# Side-chain preferences of a minibinder against archaeal DNA polymerase subunit beta

A tyrosine on a loop, beside a helix rich in both positive and negative charges, marked the site studied on DNA polymerase subunit beta from Archaea. The target sequence, possibly a single domain of the protein, was: MAKEWPRWSERIAEAAEEILGPCEAYVFGSTVKGTATGASDVDILIISDRIPASNRGRGMLKAEIEEKAGLPLYHPFQIHLATREEAQENPVYRSATREGKPLKPRPSSS

The starting minibinder had 67 residues: MNGEEKEDLKTLKFLQKNATPEILREMLKGPPSERVFFFYLVEIADFFLSFRKAEEFKAKIKSLLTQ

Predicted structure:
């Protein structure tokens, strides 16, 4: 699964768009360096203003995205949810949008 | 911090101190599924803890859930 992270990353982004509508998605962290030897080395940032504010809502959303993407419960992917404002305020997420790998769906000019 | 976030923090602190497979199994009776339960814990860890501490907590919970 980790060795095929480009395919799974795209499926996660597709699932997120199906659930949230248009959104931005990026792969970042150690995965961008082309190694996936750790259990949680694939970080994916999903940016949308439709993300629930509550932790309970966000947990439900992550579960829904993973189920639609066809992921097993335990896998090397970490899905991060952020609004546009949160992505600009969090230095890690800002770095992901600048230095990370954009996913399908394509980052929009929105 | 709103009341829901206060309850989330209580849950997090309780589990940081007390989590066992038995406690997690009992808590699983509430949420719709183990996936929903696990990601709720992931979200509260990410919300309240530093990156490193959140990763430590998530690994501990995953380990306990798979026992």
């Amino acid at each position: 699964m980790a060795k095929e992270w480009p395919r799974w990353s795209e499926r996660i982004a597709e699932a997120a768009e199906e659930i949230l509508g248009p959104c931005e998605a990026y792969v970042f962290g150690s995965t961008v360096k082309g190694t996936a030897t750790g259990a949680s080395d694939v970080d994916i940032l999903i940016i949308s203003d439709r993300i629930p504010a509550s932790n309970r809502g966000r947990g439900m959303l992550k579960a829904e995205i993973e189920e639609k993407a066809g992921l097993p419960l335990y896998h090397p992917f970490q899905i991060h949810l952020a609004t546009r404002e949160e992505a600009q305020e969090n230095p890690v997420y800002r770095s992901a949008t600048r230095e990370g790998k954009p996913l399908k769906p394509r980052p929009s000019s929105s | 911090m709103n009341g829901e976030e206060k309850e989330d923090l209580k849950t997090l602190k309780f589990l940081q101190k007390n989590a066992t497979p038995e406690i997690l199994r009992e808590m699983l009776k509430g949420p719709p599924s183990e996936r929903v339960f696990f990601f709720y814990l992931v979200e509260i860890a990410d919300f309240f803890l530093s990156f490193r501490k959140a990763e430590e907590f998530k690994a501990k919970i995953k380990s306990l859930l798979t026992q």

Every structure and binding outcome described here was predicted computationally, and none was measured.

In the starting model, binder helix 3 lay along the target helix bearing Asn55, Lys62 and Glu66. Helix 1 reached target Arg56, while helix 4 met the target's loop tyrosine, Tyr74, and its strand residue Gln78. All mutations were made in the binder, and each mutant was built on and compared with the incumbent, the best design up to that point.

## The middle of helix 3

The double mutant F39R/F47Y was expected to enhance affinity and became the incumbent. Arg39 kept the phenylalanine's packing against target Gly59, Lys62, Ala63 and Glu66, adding a salt bridge to Glu66 and a hydrogen bond to the Leu73 backbone. Position 47 still rested on target Asn55, and binder Phe38 gained contact with target Tyr74. The new polar bonds may have helped, but the two mutations were not separated.

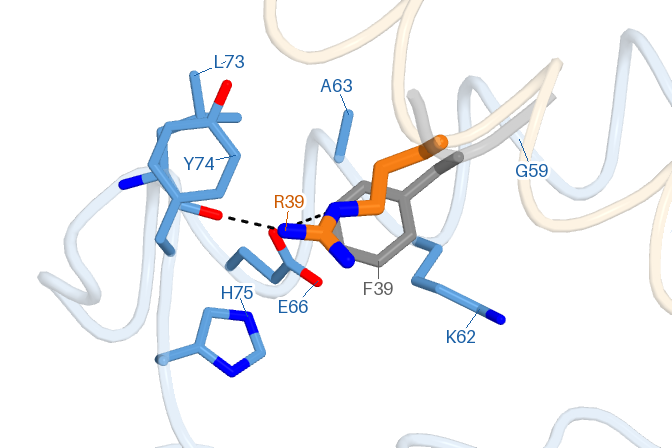
F39R, with the old side chain in gray, the new one in orange and target residues, including Lys62, Glu66 and Leu73, in blue. Only one of the repeated predictions is pictured each time, with dashes for its possible hydrogen bonds; the description keeps to bonds found in a majority of the models.

R39N brought a large predicted gain in affinity and was carried forward. Asn39 gave up the salt bridge and backbone bond, but stayed against target Gly59 and Lys62 and hydrogen-bonded to Glu66. Binder Glu34 and Glu55 regained hydrogen bonds to target Tyr74 and Gln78, although Glu55 also approached the like-charged target Asp41. A neutral amide plausibly satisfied Glu66 without placing a positive charge beside target Lys62.

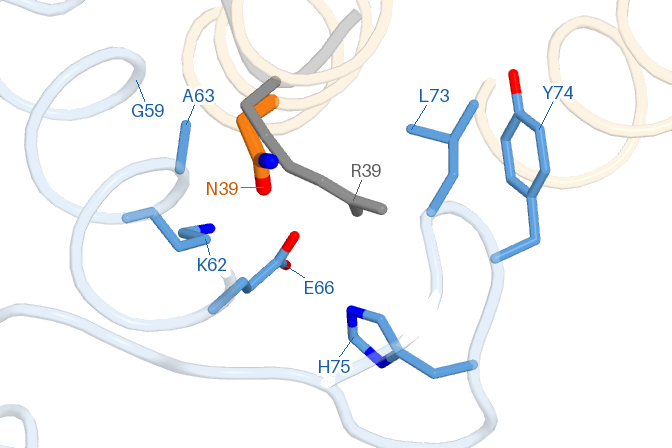
R39N among target Gly59, Lys62, Ala63 and Glu66.

## The rim and helix 1

E34K/E55M was expected to hurt binding and was set aside. On helix 3, Lys34 still touched target Leu73 but lacked the glutamate's hydrogen bond to Tyr74. On helix 4, Met55 escaped target Asp41 but lost the bond to Gln78. Binder Arg35 and Leu65 also lost contacts with the target loop. Together, these losses may have outweighed the relief of repulsion.

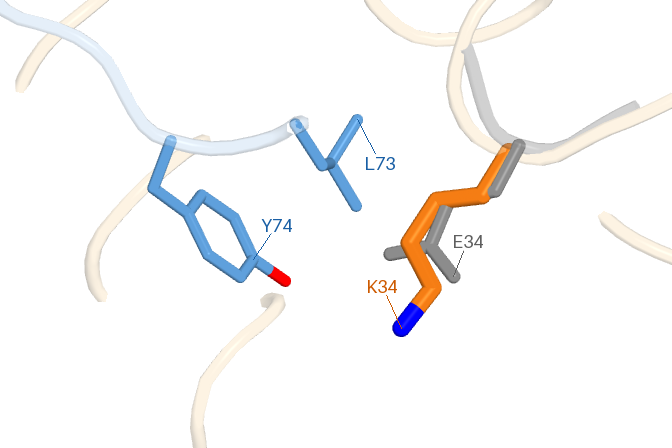
E34K beside target Leu73 and Tyr74.

K10A left predicted affinity about the same, so the incumbent stood. Neither lysine nor alanine at this helix 1 position made a lasting contact with the target.

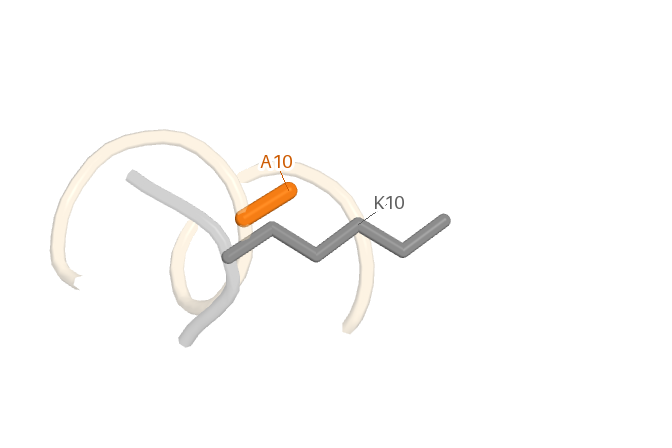
K10A, with no target residue near enough to be drawn.

## The target strand and the Asn55 patch

D46F was expected to help binding, and this mutant became the incumbent. Where Asp46 on helix 3 had found no steady partner, Phe46 lay against target Gln78 and His80. Binder Phe51 also settled onto target His80, Val92 and Tyr93, while binder Glu55 lost both its Gln78 bond and its proximity to Asp41. The ring appeared to extend the interface across the strand, covering surface that a small carboxylate could not.

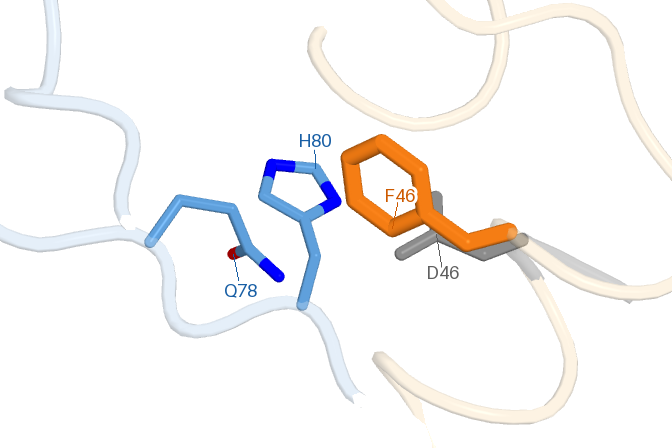
D46F next to target Gln78 and His80.

No appreciable change in affinity was predicted for Q16L/Y47F, which was not kept. Position 16 on helix 1 remained out of contact, and Phe47 met target Asn55 as the tyrosine had, suggesting that the hydroxyl added little.

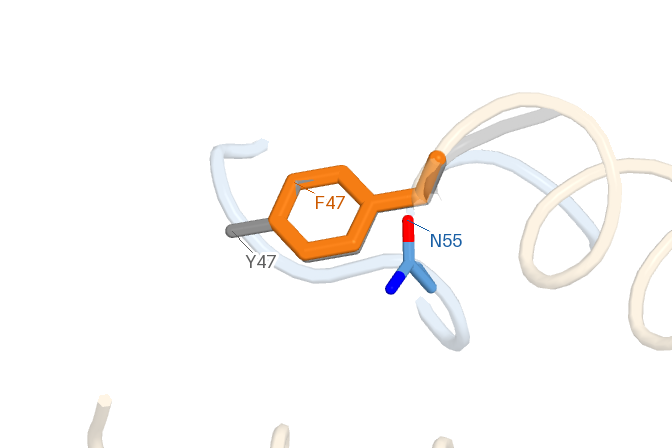
Y47F beside target Asn55.

Y40M/K58L was expected to reduce affinity sharply and was rejected. On helix 3, Met40 touched target Arg56 but no longer Asn55. On helix 4, Lys58 had formed a salt bridge with target Asp41 and hydrogen bonds with Gln78 and the Phe77 backbone; leucine, with no amino group on its side chain, merely grazed Gln78. Losing the ring, the polar network or both could have been responsible.

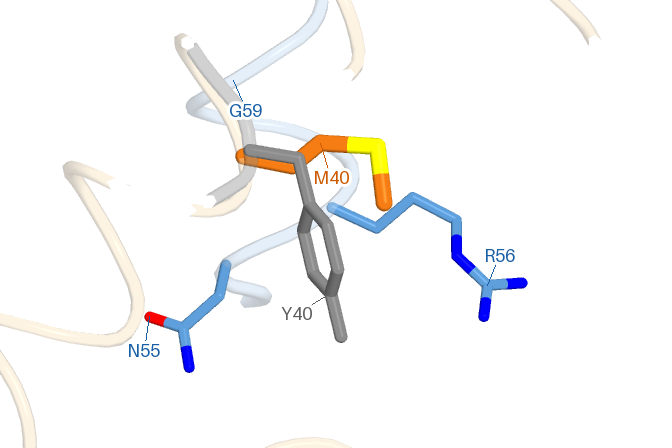
Y40M near target Asn55, Arg56 and Gly59.

The single mutation Y40F was predicted to be neutral and was not adopted. Phe40 preserved the packing against target Asn55 and Arg56, though binder Asp8 lost its salt bridge to the latter. Here too the hydroxyl seemed dispensable.

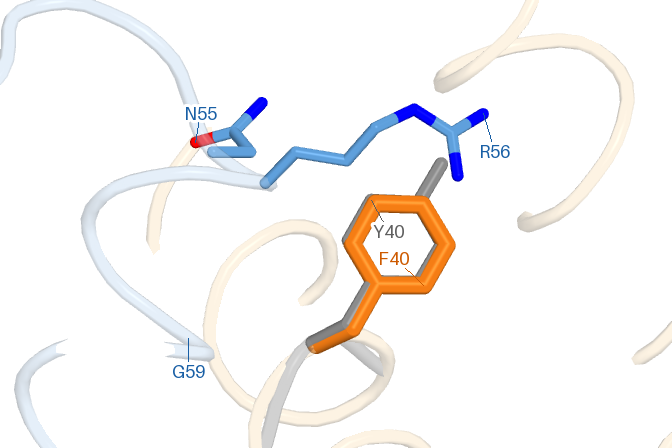
Y40F near target Asn55, Arg56 and Gly59.

With F46E, affinity was expected to fall, and Phe46 was retained. The glutamate formed a salt bridge with target Lys62 but abandoned Gln78 and His80, and binder Phe51 lost its hold on target His80, Val92 and Tyr93. An added ion pair apparently could not repay the lost packing.

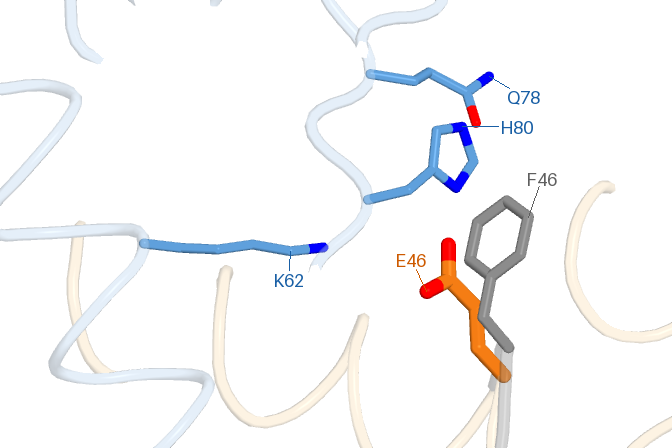
F46E with target Lys62, Gln78 and His80.

## The charged helix and the tyrosine loop

V42Q made little difference to predicted binding and was dropped. Val42 on helix 3 had only brushed target Lys62 and Gln78, whereas glutamine hydrogen-bonded to that lysine. Such a bond may have gained little over the bonds to water that it replaced.

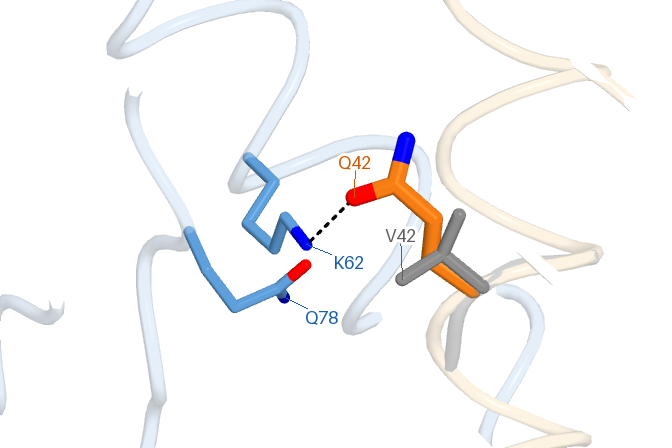
V42Q near target Lys62 and Gln78.

The helix 4 pair K58S/K62W was expected to hurt, leaving the incumbent in place. Binder Trp62 kept the lysine's contact with target Tyr74 and added His75, but the short Ser58 lost the bonds to target Asp41, Phe77 and Gln78. Binder Phe38, Phe46 and Leu65 also lost packing. Both mutants lacking Lys58 had thus fared worse, which implicated that lysine without isolating it.

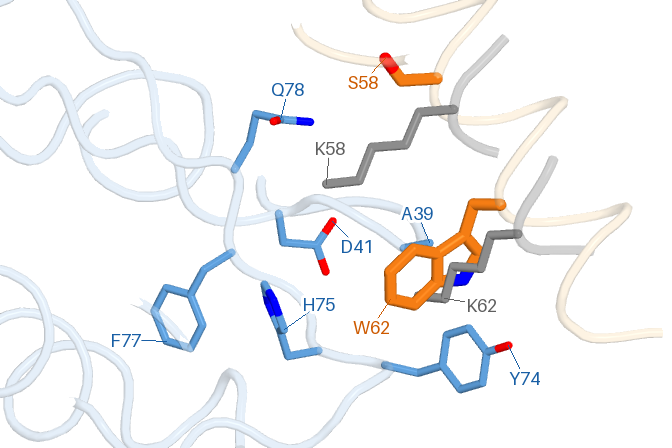
K58S/K62W with target Asp41, Tyr74, His75, Phe77 and Gln78.

R35M/L65F was likewise expected to reduce affinity and was discarded. On helix 3, Met35 retained much of the arginine's packing, but neither its salt bridges to target Glu66 and Glu67 nor its hydrogen bonds to the Leu71 and Pro72 backbone. On helix 4, Phe65 touched target Tyr74 as leucine had. The missing guanidinium group was the likelier cause, although the bulkier Phe65 could not be excluded.

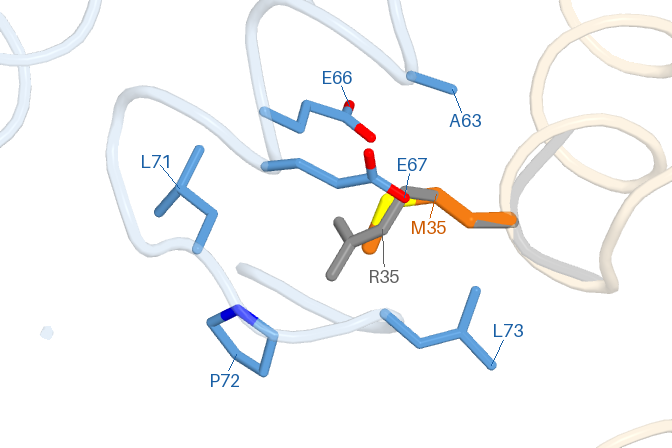
R35M among target Ala63, Glu66, Glu67, Leu71, Pro72 and Leu73.

E43H was expected to hurt binding severely and was not retained. Glu43 on helix 3 had lain against target Arg58 and Lys62, forming a salt bridge with the lysine. The mutant could not be placed reliably on the target, so its contacts remained unknown. A largely uncharged histidine presumably complemented this basic patch poorly.

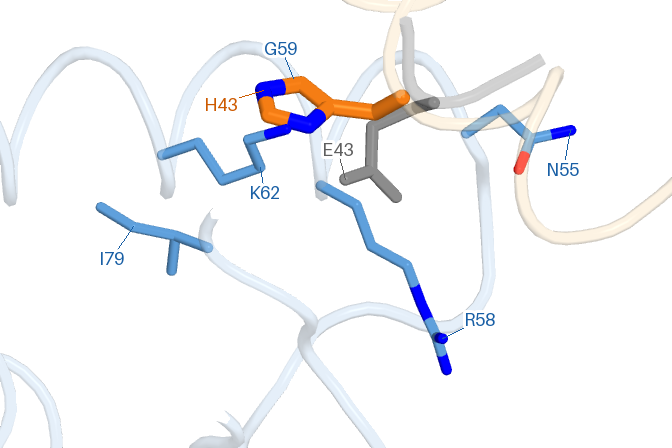
E43H overlaid on the incumbent's pose, near target Asn55, Arg58, Gly59, Lys62 and Ile79.

## Across the strand and back to the helix

For F51R, on helix 4, predicted affinity hardly moved, and the incumbent remained. Arginine exchanged the ring's packing against target His80, Val92 and Tyr93 for a salt bridge with target Asp43. The two kinds of contact may have been of similar value.

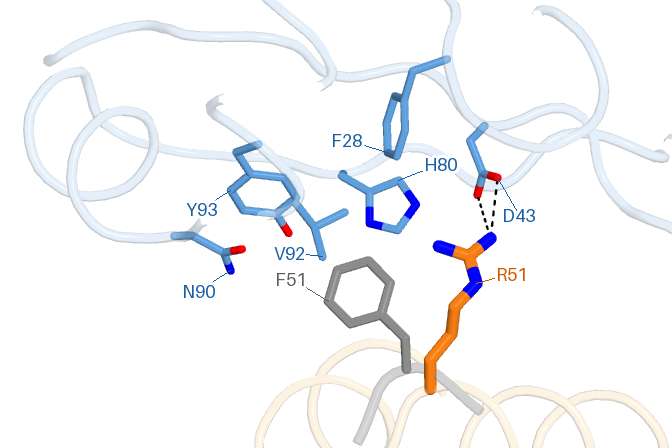
F51R with target Asp43, His80, Val92 and Tyr93.

F46S was expected to reduce affinity and was rejected. Serine kept no steady contact with target Gln78 or His80, and binder Arg35, Glu43 and Phe51 each lost some contact as well. Aspartate, glutamate and serine had all ranked below phenylalanine here, consistent with a preference for a broad nonpolar face.

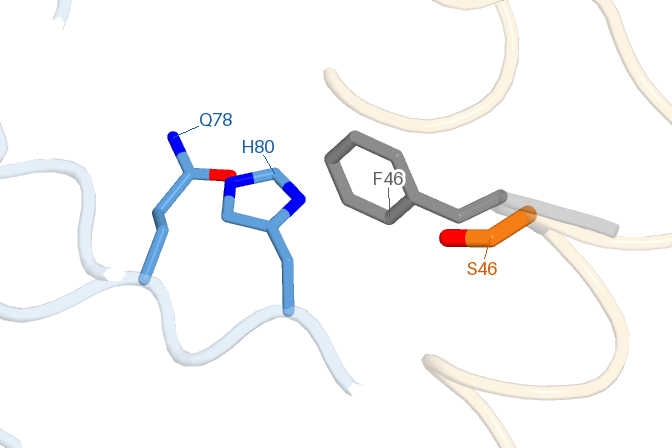
F46S next to target Gln78 and His80.

N39Q was expected neither to help nor to hurt, and Asn39 stayed. The longer amide kept the hydrogen bond to target Glu66, packed against that residue and added a bond to target Lys62. Neutral polar character therefore seemed to matter more than exact length or extra contacts.

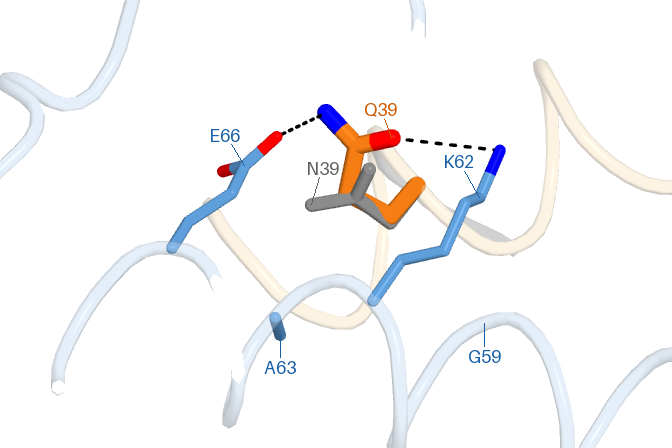
N39Q among target Gly59, Lys62, Ala63 and Glu66.

## The edge at target Asn55 and Arg56

The charge reversal E4R had no clear effect on predicted affinity and was not carried forward. Arg4 rested against target Ser54, and the salt bridges from binder positions 4 and 8 to target Arg56 both disappeared. These helix 1 ion pairs probably contributed little.

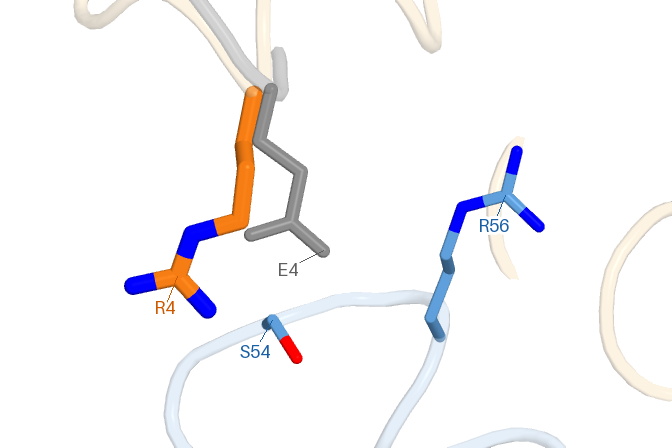
E4R near target Ser54 and Arg56.

Y47S also left expected affinity essentially unchanged and did not displace the incumbent. Serine scarcely reached target Asn55, which the tyrosine had covered, so a ring at this position appeared unnecessary.

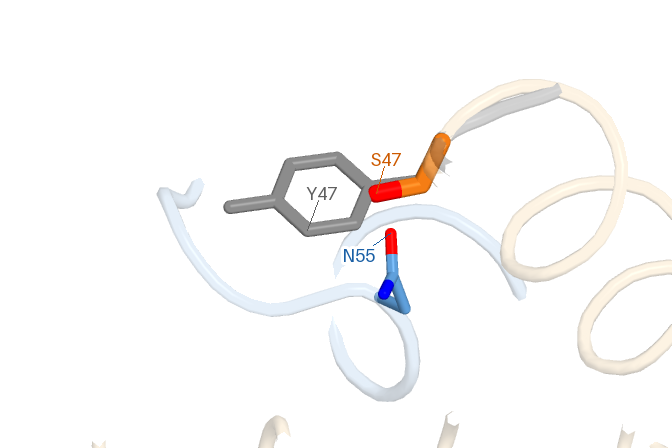
Y47S beside target Asn55.

## The interface as a whole

The best design overall carried F39N/D46F/F47Y relative to the start. Its interface was modelled with confidence, and the mutations together were expected to enhance affinity greatly. Its sequence was: MNGEEKEDLKTLKFLQKNATPEILREMLKGPPSERVFFNYLVEIAFYFLSFRKAEEFKAKIKSLLTQ

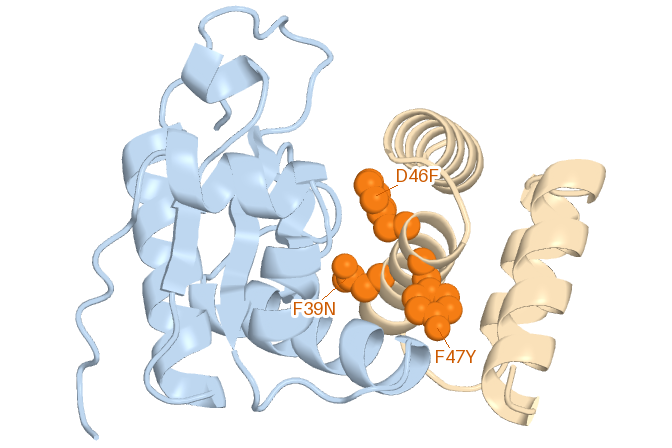
The final complex, with the target in pale blue, the binder in pale orange and the side chains changed by F39N/D46F/F47Y as orange spheres.

The predictions favored a helix 3 that matched the target's changing chemistry along its length. Single mutations gave the firmest evidence: glutamate at binder position 43 against target Arg58 and Lys62, a neutral amide at 39 between target Lys62 and Glu66, and phenylalanine at 46 over target Gln78 and His80. Double mutants suggested, less securely, keeping binder Arg35 by target Glu66 and Glu67, binder Lys58 by target Asp41, binder Glu34 by target Tyr74, and an aromatic ring at position 40. Binder positions 4, 10, 16, 42, 47 and 51 tolerated the substitutions tried.

The choices to avoid, on these predictions, were histidine at 43, arginine at 39, small polar or acidic residues at 46, and probably uncharged replacements at 35 and 58. A new salt bridge or hydrogen bond was not in itself enough to raise expected affinity.